The target was a bacterial DUF721 domain-containing protein.

Target sequence: MKRPYELGTVINKVLRDLHIEKKVYQSQALVVWNEAVGEKISKISKPERVVNGKLFVRVDSPGWRIELIHLKGSIIKRLNTRIGVDAITDIIFI

Starting nanobody, numbered sequentially along the chain like the target: QVQLVETGGGLVQPGGSLRLSCTASGFTVSLRAMTWYRQAPGKQRELVAVILSRDSTTNYTDSVRGRFTISRDNTKNMVYLQMNSLKPEDTAVYYCNVFLRSSWGQGTQVTVSS

Nothing was measured in the lab: every structure was computed, and each effect was judged from the predicted interface.

## Variant 1: L52G

The replacement L52G, in CDR2, was predicted to impair binding. Neither the starting nanobody nor this variant could be placed on the target with confidence, so there were no reliable contacts to compare. Glycine removes a hydrophobic side chain and loosens the backbone, and either change might have mattered. The starting design remained the current lead.

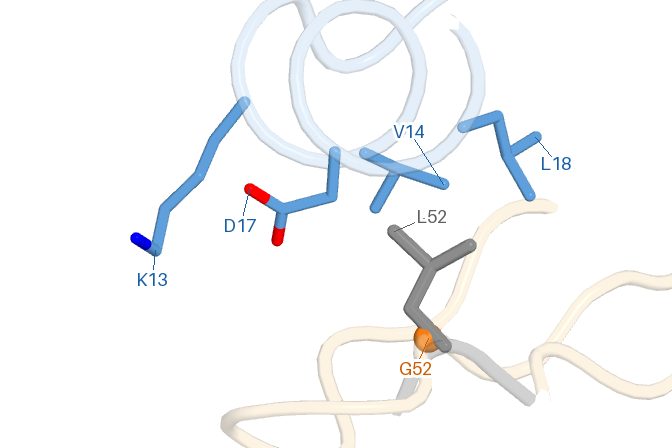
Binder replacement L52G near target K13, V14, D17 and L18, with the old side chain in gray, the new one in orange and target residues in blue. The close-ups each come from a single predicted structure, whose polar contacts are dashed; the text counts only contacts that most of the models share.

## Variant 2: S53A and F99Y

Pairing S53A in CDR2 with F99Y in CDR3 lowered the predicted affinity. One replacement took away a hydroxyl group and the other added one to an aromatic ring. The binding mode stayed uncertain, leaving no way to tell which was responsible, and the pair was dropped.

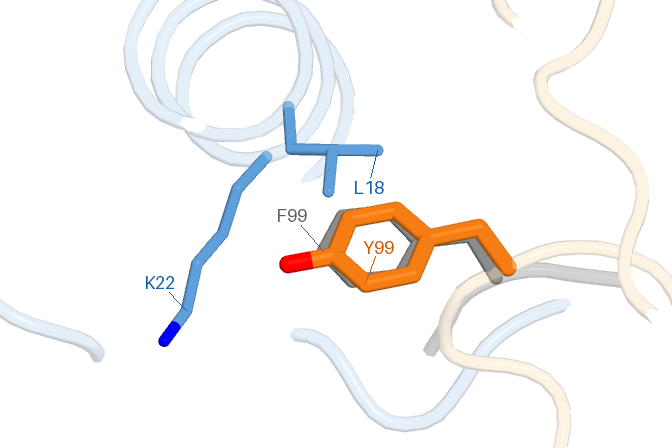
Binder replacement F99Y with target L18 and K22.

## Variant 3: T57R

T57R was predicted to be neutral. It put a long, positively charged side chain in place of a small polar one in CDR2, but the model still found no convincing placement in which to judge that charge. The current lead kept its threonine.

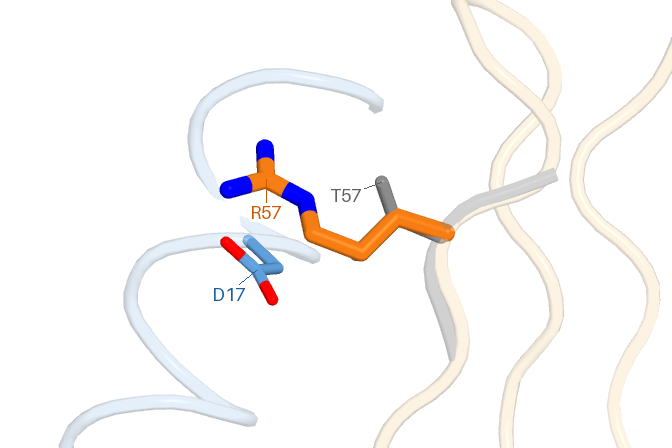
Binder replacement T57R near target D17, with the old binder superposed on the new pose.

## Variant 4: R32V and L100A

Together, R32V in CDR1 and L100A in CDR3 were predicted to be deleterious. Both shortened a side chain, and the first also removed a positive charge. With the docking unresolved before and after, the loss could not be traced to either position. Neither replacement was retained.

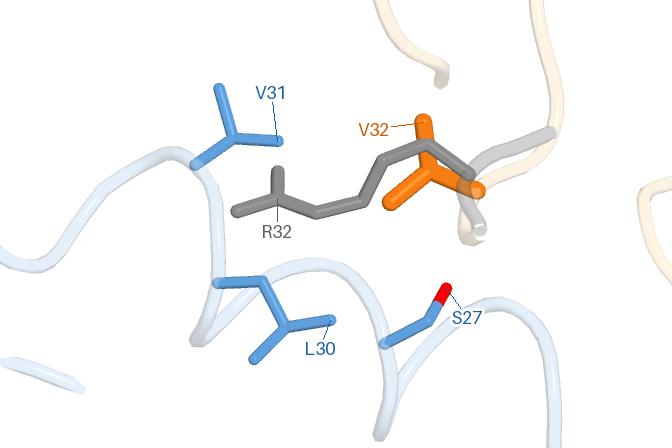
Binder replacement R32V with target S27, L30 and V31, the old binder overlaid on the new pose.

## Variant 5: R54W and S102N

With R54W in CDR2 and S102N in CDR3, the modelled interface deteriorated. A charged side chain became a bulky aromatic one, and a hydroxyl gave way to an amide. Again there was no dependable geometry to explain the result, and the starting design stayed in place.

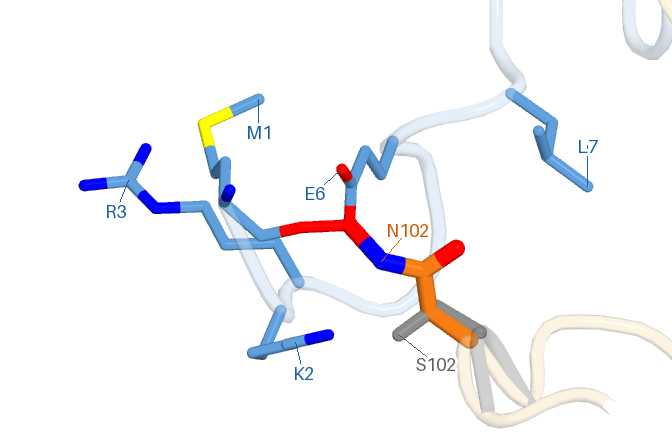
Binder replacement S102N with target M1, K2, R3, E6 and L7, the old binder overlaid on the new pose.

## Variant 6: F99Y and L100M

The neighboring CDR3 replacements F99Y and L100M were predicted to stabilize the complex. A credible binding mode appeared for the first time. Binder Y99 rested against target L18, while binder M100 lay against target K22, Y25, V85 and A87 and formed a backbone-to-backbone hydrogen bond with target D86.

Both side chains suited these surroundings. A tyrosine ring can cover an exposed leucine, and methionine is flexible enough to fit among aliphatic groups, an aromatic ring and the hydrocarbon stem of a lysine. F99Y had been part of the unfavorable variant 2, but with a different partner, so credit could not be assigned to either replacement alone. Both were carried forward as the current lead.

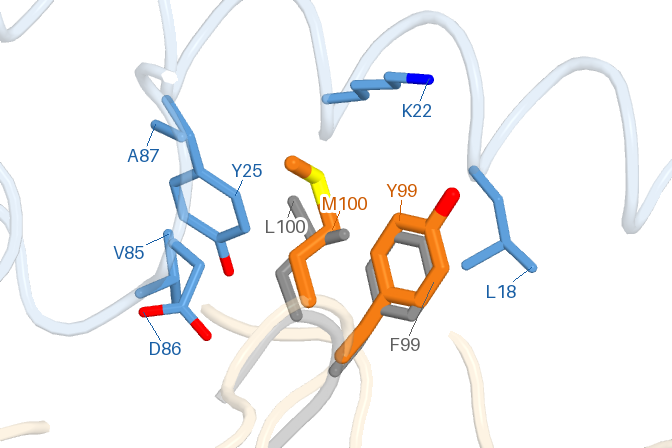
Binder replacements L100M and F99Y with target L18, K22, Y25, V85, D86 and A87.

## Variant 7: Y99D

Y99D was predicted to destabilize the complex severely. Binder Y99 had been in contact with target L18, and with aspartate there the model no longer settled on a placement. A short, charged side chain is a poor cover for leucine, and it may also have been repelled by target E21 nearby. The tyrosine was kept.

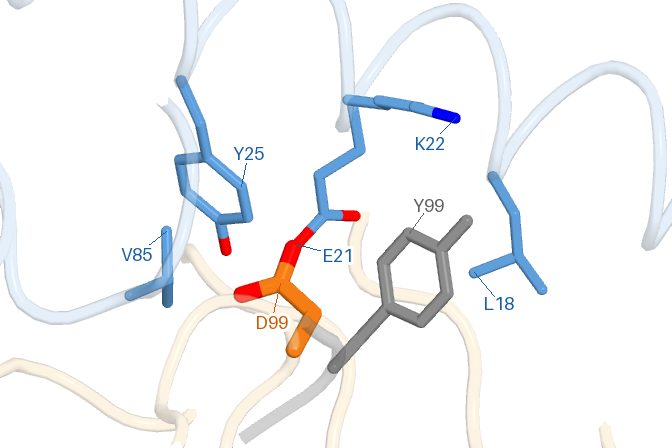
Binder replacement Y99D with target L18, E21, K22, Y25 and V85, the variant superposed on the earlier design's pose.

## Variant 8: R32V

Made alone on the current lead, R32V was predicted to impair binding. Binder R32 had lain against target Y25 and donated a hydrogen bond to the backbone of target I83. After the replacement, the docking became uncertain. Valine has neither arginine's reach nor a side-chain donor, which probably explained the loss, so R32 stayed.

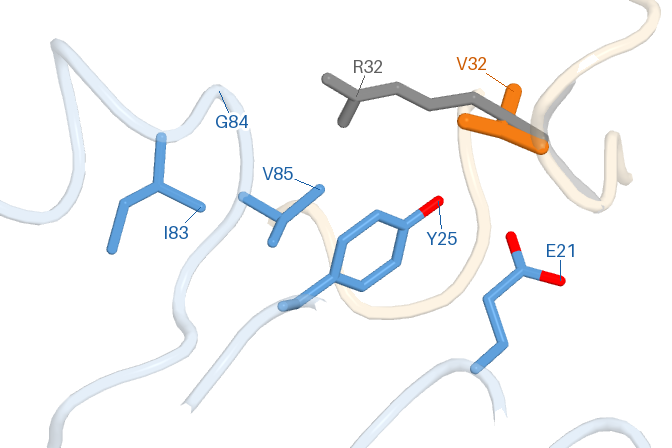
Binder replacement R32V with target E21, Y25, I83, G84 and V85, the variant superposed on the earlier design's pose.

## Variant 9: L31H and R101I

Predicted affinity was lower with L31H in CDR1 and R101I in CDR3. Binder L31 had only grazed target E21, and binder R101 had made slight contact with target G84, V85 and D86, yet the variant lost its well-defined placement. Such marginal contacts did not explain the outcome. Removing a positive charge near target D86 or altering a loop's shape were possibilities, but the replacements were not separated, and both were discarded.

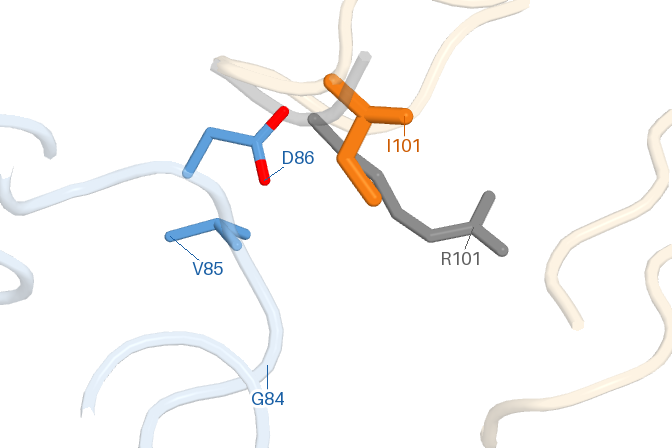
Binder replacement R101I with target G84, V85 and D86.

## Variant 10: M100K

M100K was predicted to be deleterious. The methionine had nestled among target K22, Y25, V85 and A87, with its backbone bonded to that of target D86, whereas the lysine variant could not be docked reliably. Lysine is similarly long and flexible, so the likely problem was its charge, brought into a largely nonpolar site beside target K22. The current lead retained M100.

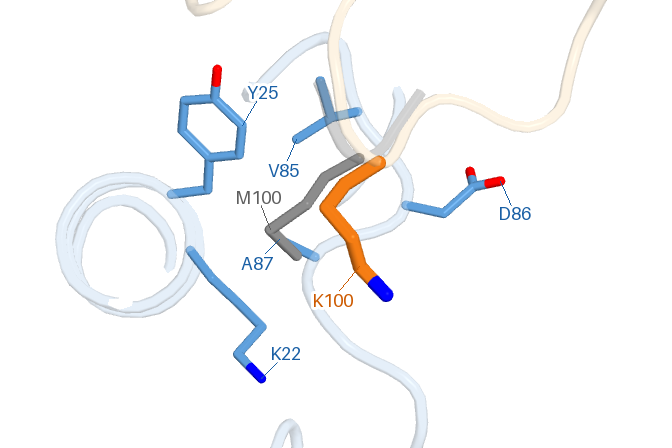
Binder replacement M100K with target K22, Y25, V85, D86 and A87.

## Variant 11: S102Y

The modelled interface improved with S102Y in CDR3. The serine had hydrogen-bonded to target D86 through both its backbone and its side chain. Tyrosine preserved the backbone bond and exchanged the side-chain bond for packing against D86, while V2 in the binder's framework came into contact with target G84.

The broader contact with this target loop appeared to be worth more than a small polar interaction, which at a protein surface must compete with water. S102Y joined the current lead.

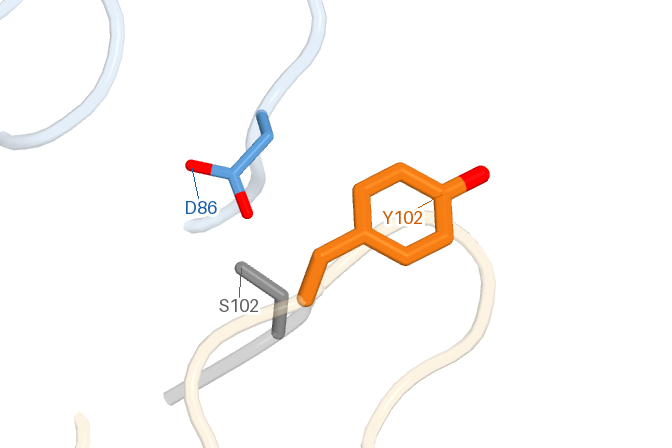
Binder replacement S102Y with target D86.

## Variant 12: Y102G

Y102G was predicted to destabilize the complex. The backbone hydrogen bond to target D86 survived, but the ring's packing disappeared, as did a contact between binder R101 and target V85. Since serine, tyrosine and glycine all made the backbone bond, the tyrosine's advantage seemed to lie in its side chain, perhaps along with a steadier loop than glycine allowed. Y102 was kept.

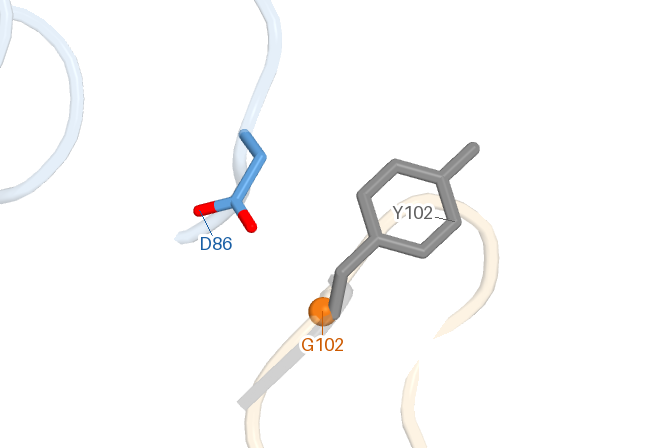
Binder replacement Y102G with target D86.

## Variant 13: L52F and Y99R

Combining L52F with Y99R made the predicted affinity much lower. In the current lead, binder L52 sat against target V14, D17 and L18, and binder Y99 also covered L18. The variant had no trustworthy binding mode. Phenylalanine may have been too bulky against the target helix, and arginine would have brought a positive charge close to L18 and K22 of the target. Either or both could have been at fault, and neither was adopted.

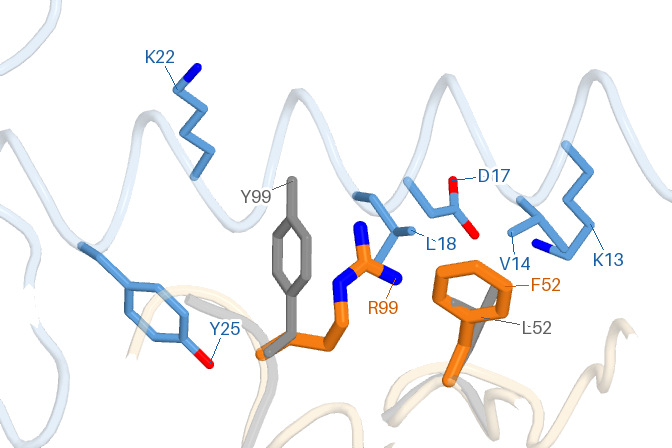
Binder replacements L52F and Y99R with target K13, V14, D17, L18, K22 and Y25, the variant overlaid on the earlier design's pose.

## Variant 14: L52G and Y99N

L52G with Y99N was predicted to be strongly deleterious. The model again failed to place the nanobody convincingly. Glycine left no side chain to meet target V14, D17 and L18, and asparagine offered L18 a small polar group in place of a ring.

The individual effects were not resolved here, although L52G alone had been unfavorable in the starting design. Taken with variants 7 and 13, the result suggested that hydrophobic cover around target L18 was central to this binding mode. The current lead was unchanged.

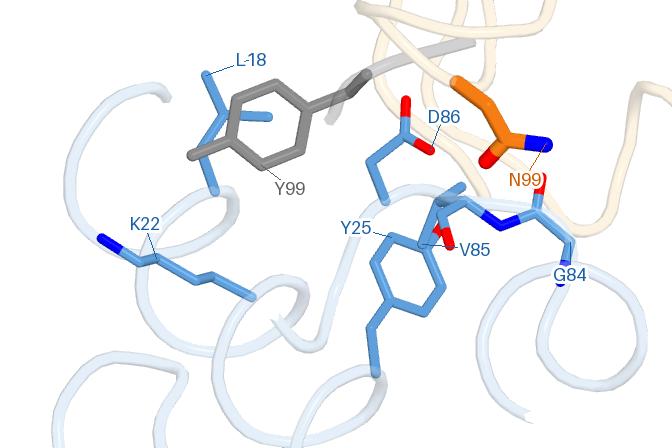
Binder replacement Y99N with target L18, K22, Y25, G84, V85 and D86, the variant overlaid on the earlier design's pose.

## Variant 15: A33S

A33S, in CDR1, was predicted to improve binding. The alanine had hydrogen-bonded to target E21 through its backbone only. Serine kept that bond and added one from its hydroxyl, a good partner for a carboxylate at little cost in bulk.

Contacts shifted elsewhere too. Binder R54 gained a salt bridge with target D17, and binder Y99 gained a hydrogen bond to the backbone of target L18 and packing against target E21. Meanwhile, binder R65 lost contact with target L7, and binder V98 and R101 no longer packed against target V85. The benefit may therefore have come from a small reseating of the nanobody as well as from the new hydroxyl. This variant became the current lead.

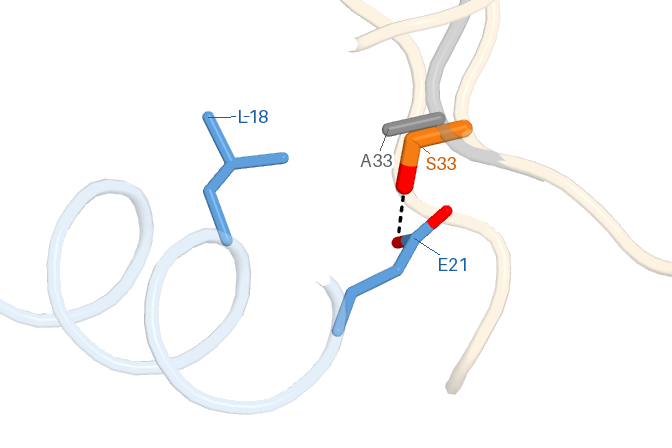
Binder replacement A33S with target L18 and E21.

## Variant 16: L31S

Predicted affinity was essentially unchanged by L31S in CDR1. Leucine and serine each just brushed target Y25, and a contact between binder R65 and target L7 returned without evident benefit. That a hydrophobic residue could give way to a small polar one suggested a position at the rim of the interface. The replacement was not carried forward.

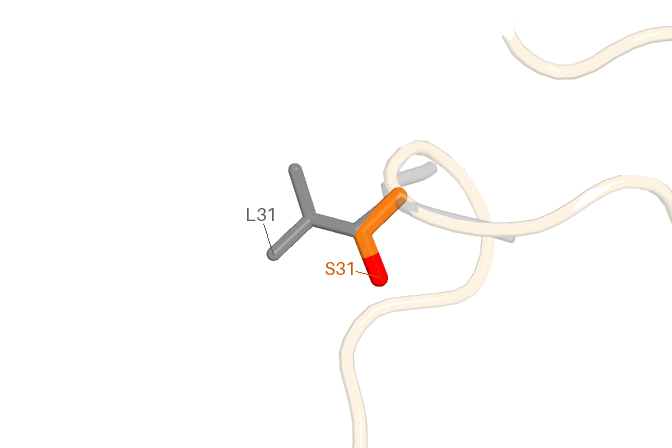
Binder replacement L31S, with no target residue close enough to be drawn.

## Variant 17: R32K and S53P

The modelled interface deteriorated sharply with R32K and S53P. Binder R32 had engaged target Y25 and the backbone of target I83, and binder S53 had hydrogen-bonded to target E21. No reliable placement remained in the variant.

Lysine preserves the charge but lacks arginine's flat guanidinium group, while proline removes the hydroxyl and constrains the CDR2 backbone. Because they were made together, neither could be singled out, and both were rejected.

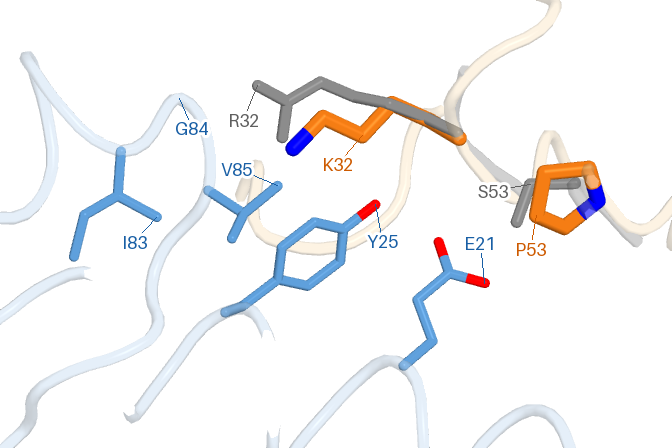
Binder replacements R32K and S53P with target E21, Y25, I83, G84 and V85, the variant superposed on the earlier design's pose.

## Variant 18: S53H and Y102G

S53H together with Y102G was predicted to impair binding. Binder H53 leaned against target E21 without the hydrogen bond that serine had made. Binder G102 held its backbone bond to target D86 but lost the ring's packing, and binder Y99 lost contact with target K22. Y102G had already been unfavorable alone and might have accounted for the whole decline, leaving the effect of histidine uncertain. The current lead stood.

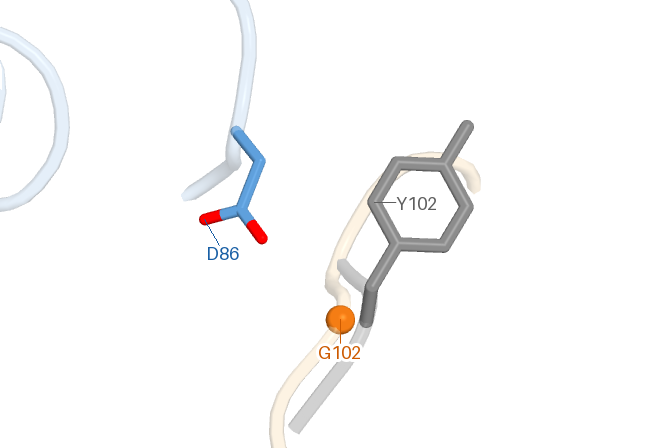
Binder replacement Y102G with target D86.

## Variant 19: N59L

N59L, in CDR2, was predicted to be neutral. The asparagine had packed against target V14, and leucine extended that contact to target I11, while binder R65 again reached target L7. Leucine was a reasonable chemical match for this hydrophobic face of the helix, and the contacts did not explain why it brought no gain. The asparagine was retained.

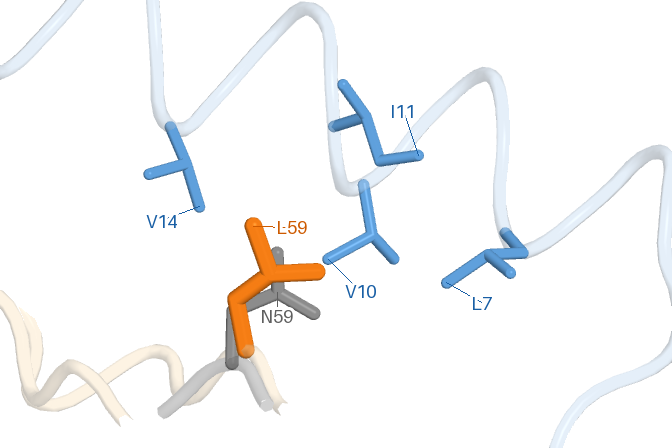
Binder replacement N59L with target L7, V10, I11 and V14.

## The resulting design

The best design overall was variant 15, which carried A33S, F99Y, L100M and S102Y. Its predicted binding was far better than that of the starting nanobody, although confidence in the modelled interface was only moderate.

Final sequence: QVQLVETGGGLVQPGGSLRLSCTASGFTVSLRSMTWYRQAPGKQRELVAVILSRDSTTNYTDSVRGRFTISRDNTKNMVYLQMNSLKPEDTAVYYCNVYMRYSWGQGTQVTVSS

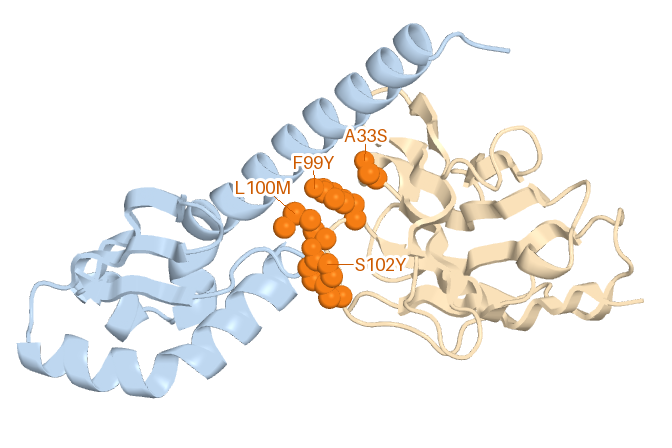
The whole final complex, with the target in pale blue, the binder in pale orange and the side chains that differ from the start as orange spheres.

## What the predictions favored

The predictions favored a binder that spanned the target's helical surface from K13 to Y25 and the neighboring stretch from I83 to D86. At the center, they preferred hydrophobic cover for target L18, supplied by leucine at binder position 52 and tyrosine at 99. Beside these, a flexible, uncharged methionine at binder position 100 fitted against target K22 and V85. Target D86 took backbone hydrogen bonds from binder positions 100 and 102, and a tyrosine ring at 102 did better than serine or glycine.

Polar contacts surrounded this core. Target E21 was matched by small hydroxyl donors at binder positions 33 and 53, with direct evidence for the serine at 33. Arginine at binder position 32 reached both Y25 and the I83 backbone of the target. Binder R54 and D55 formed salt bridges with target D17 and K13 respectively, but each also lay near a like charge, and their value was not isolated.

The predictions argued against aspartate at binder position 99, lysine at 100, valine at 32 and glycine at 52 or 102. Arginine or asparagine at 99, phenylalanine at 52, lysine at 32 and proline at 53 also warranted caution, though they were seen only in strongly unfavorable pairs. Serine at binder position 31 and leucine at 59 were tolerated without gain, so additional hydrophobic contact did not by itself make a better predicted complex.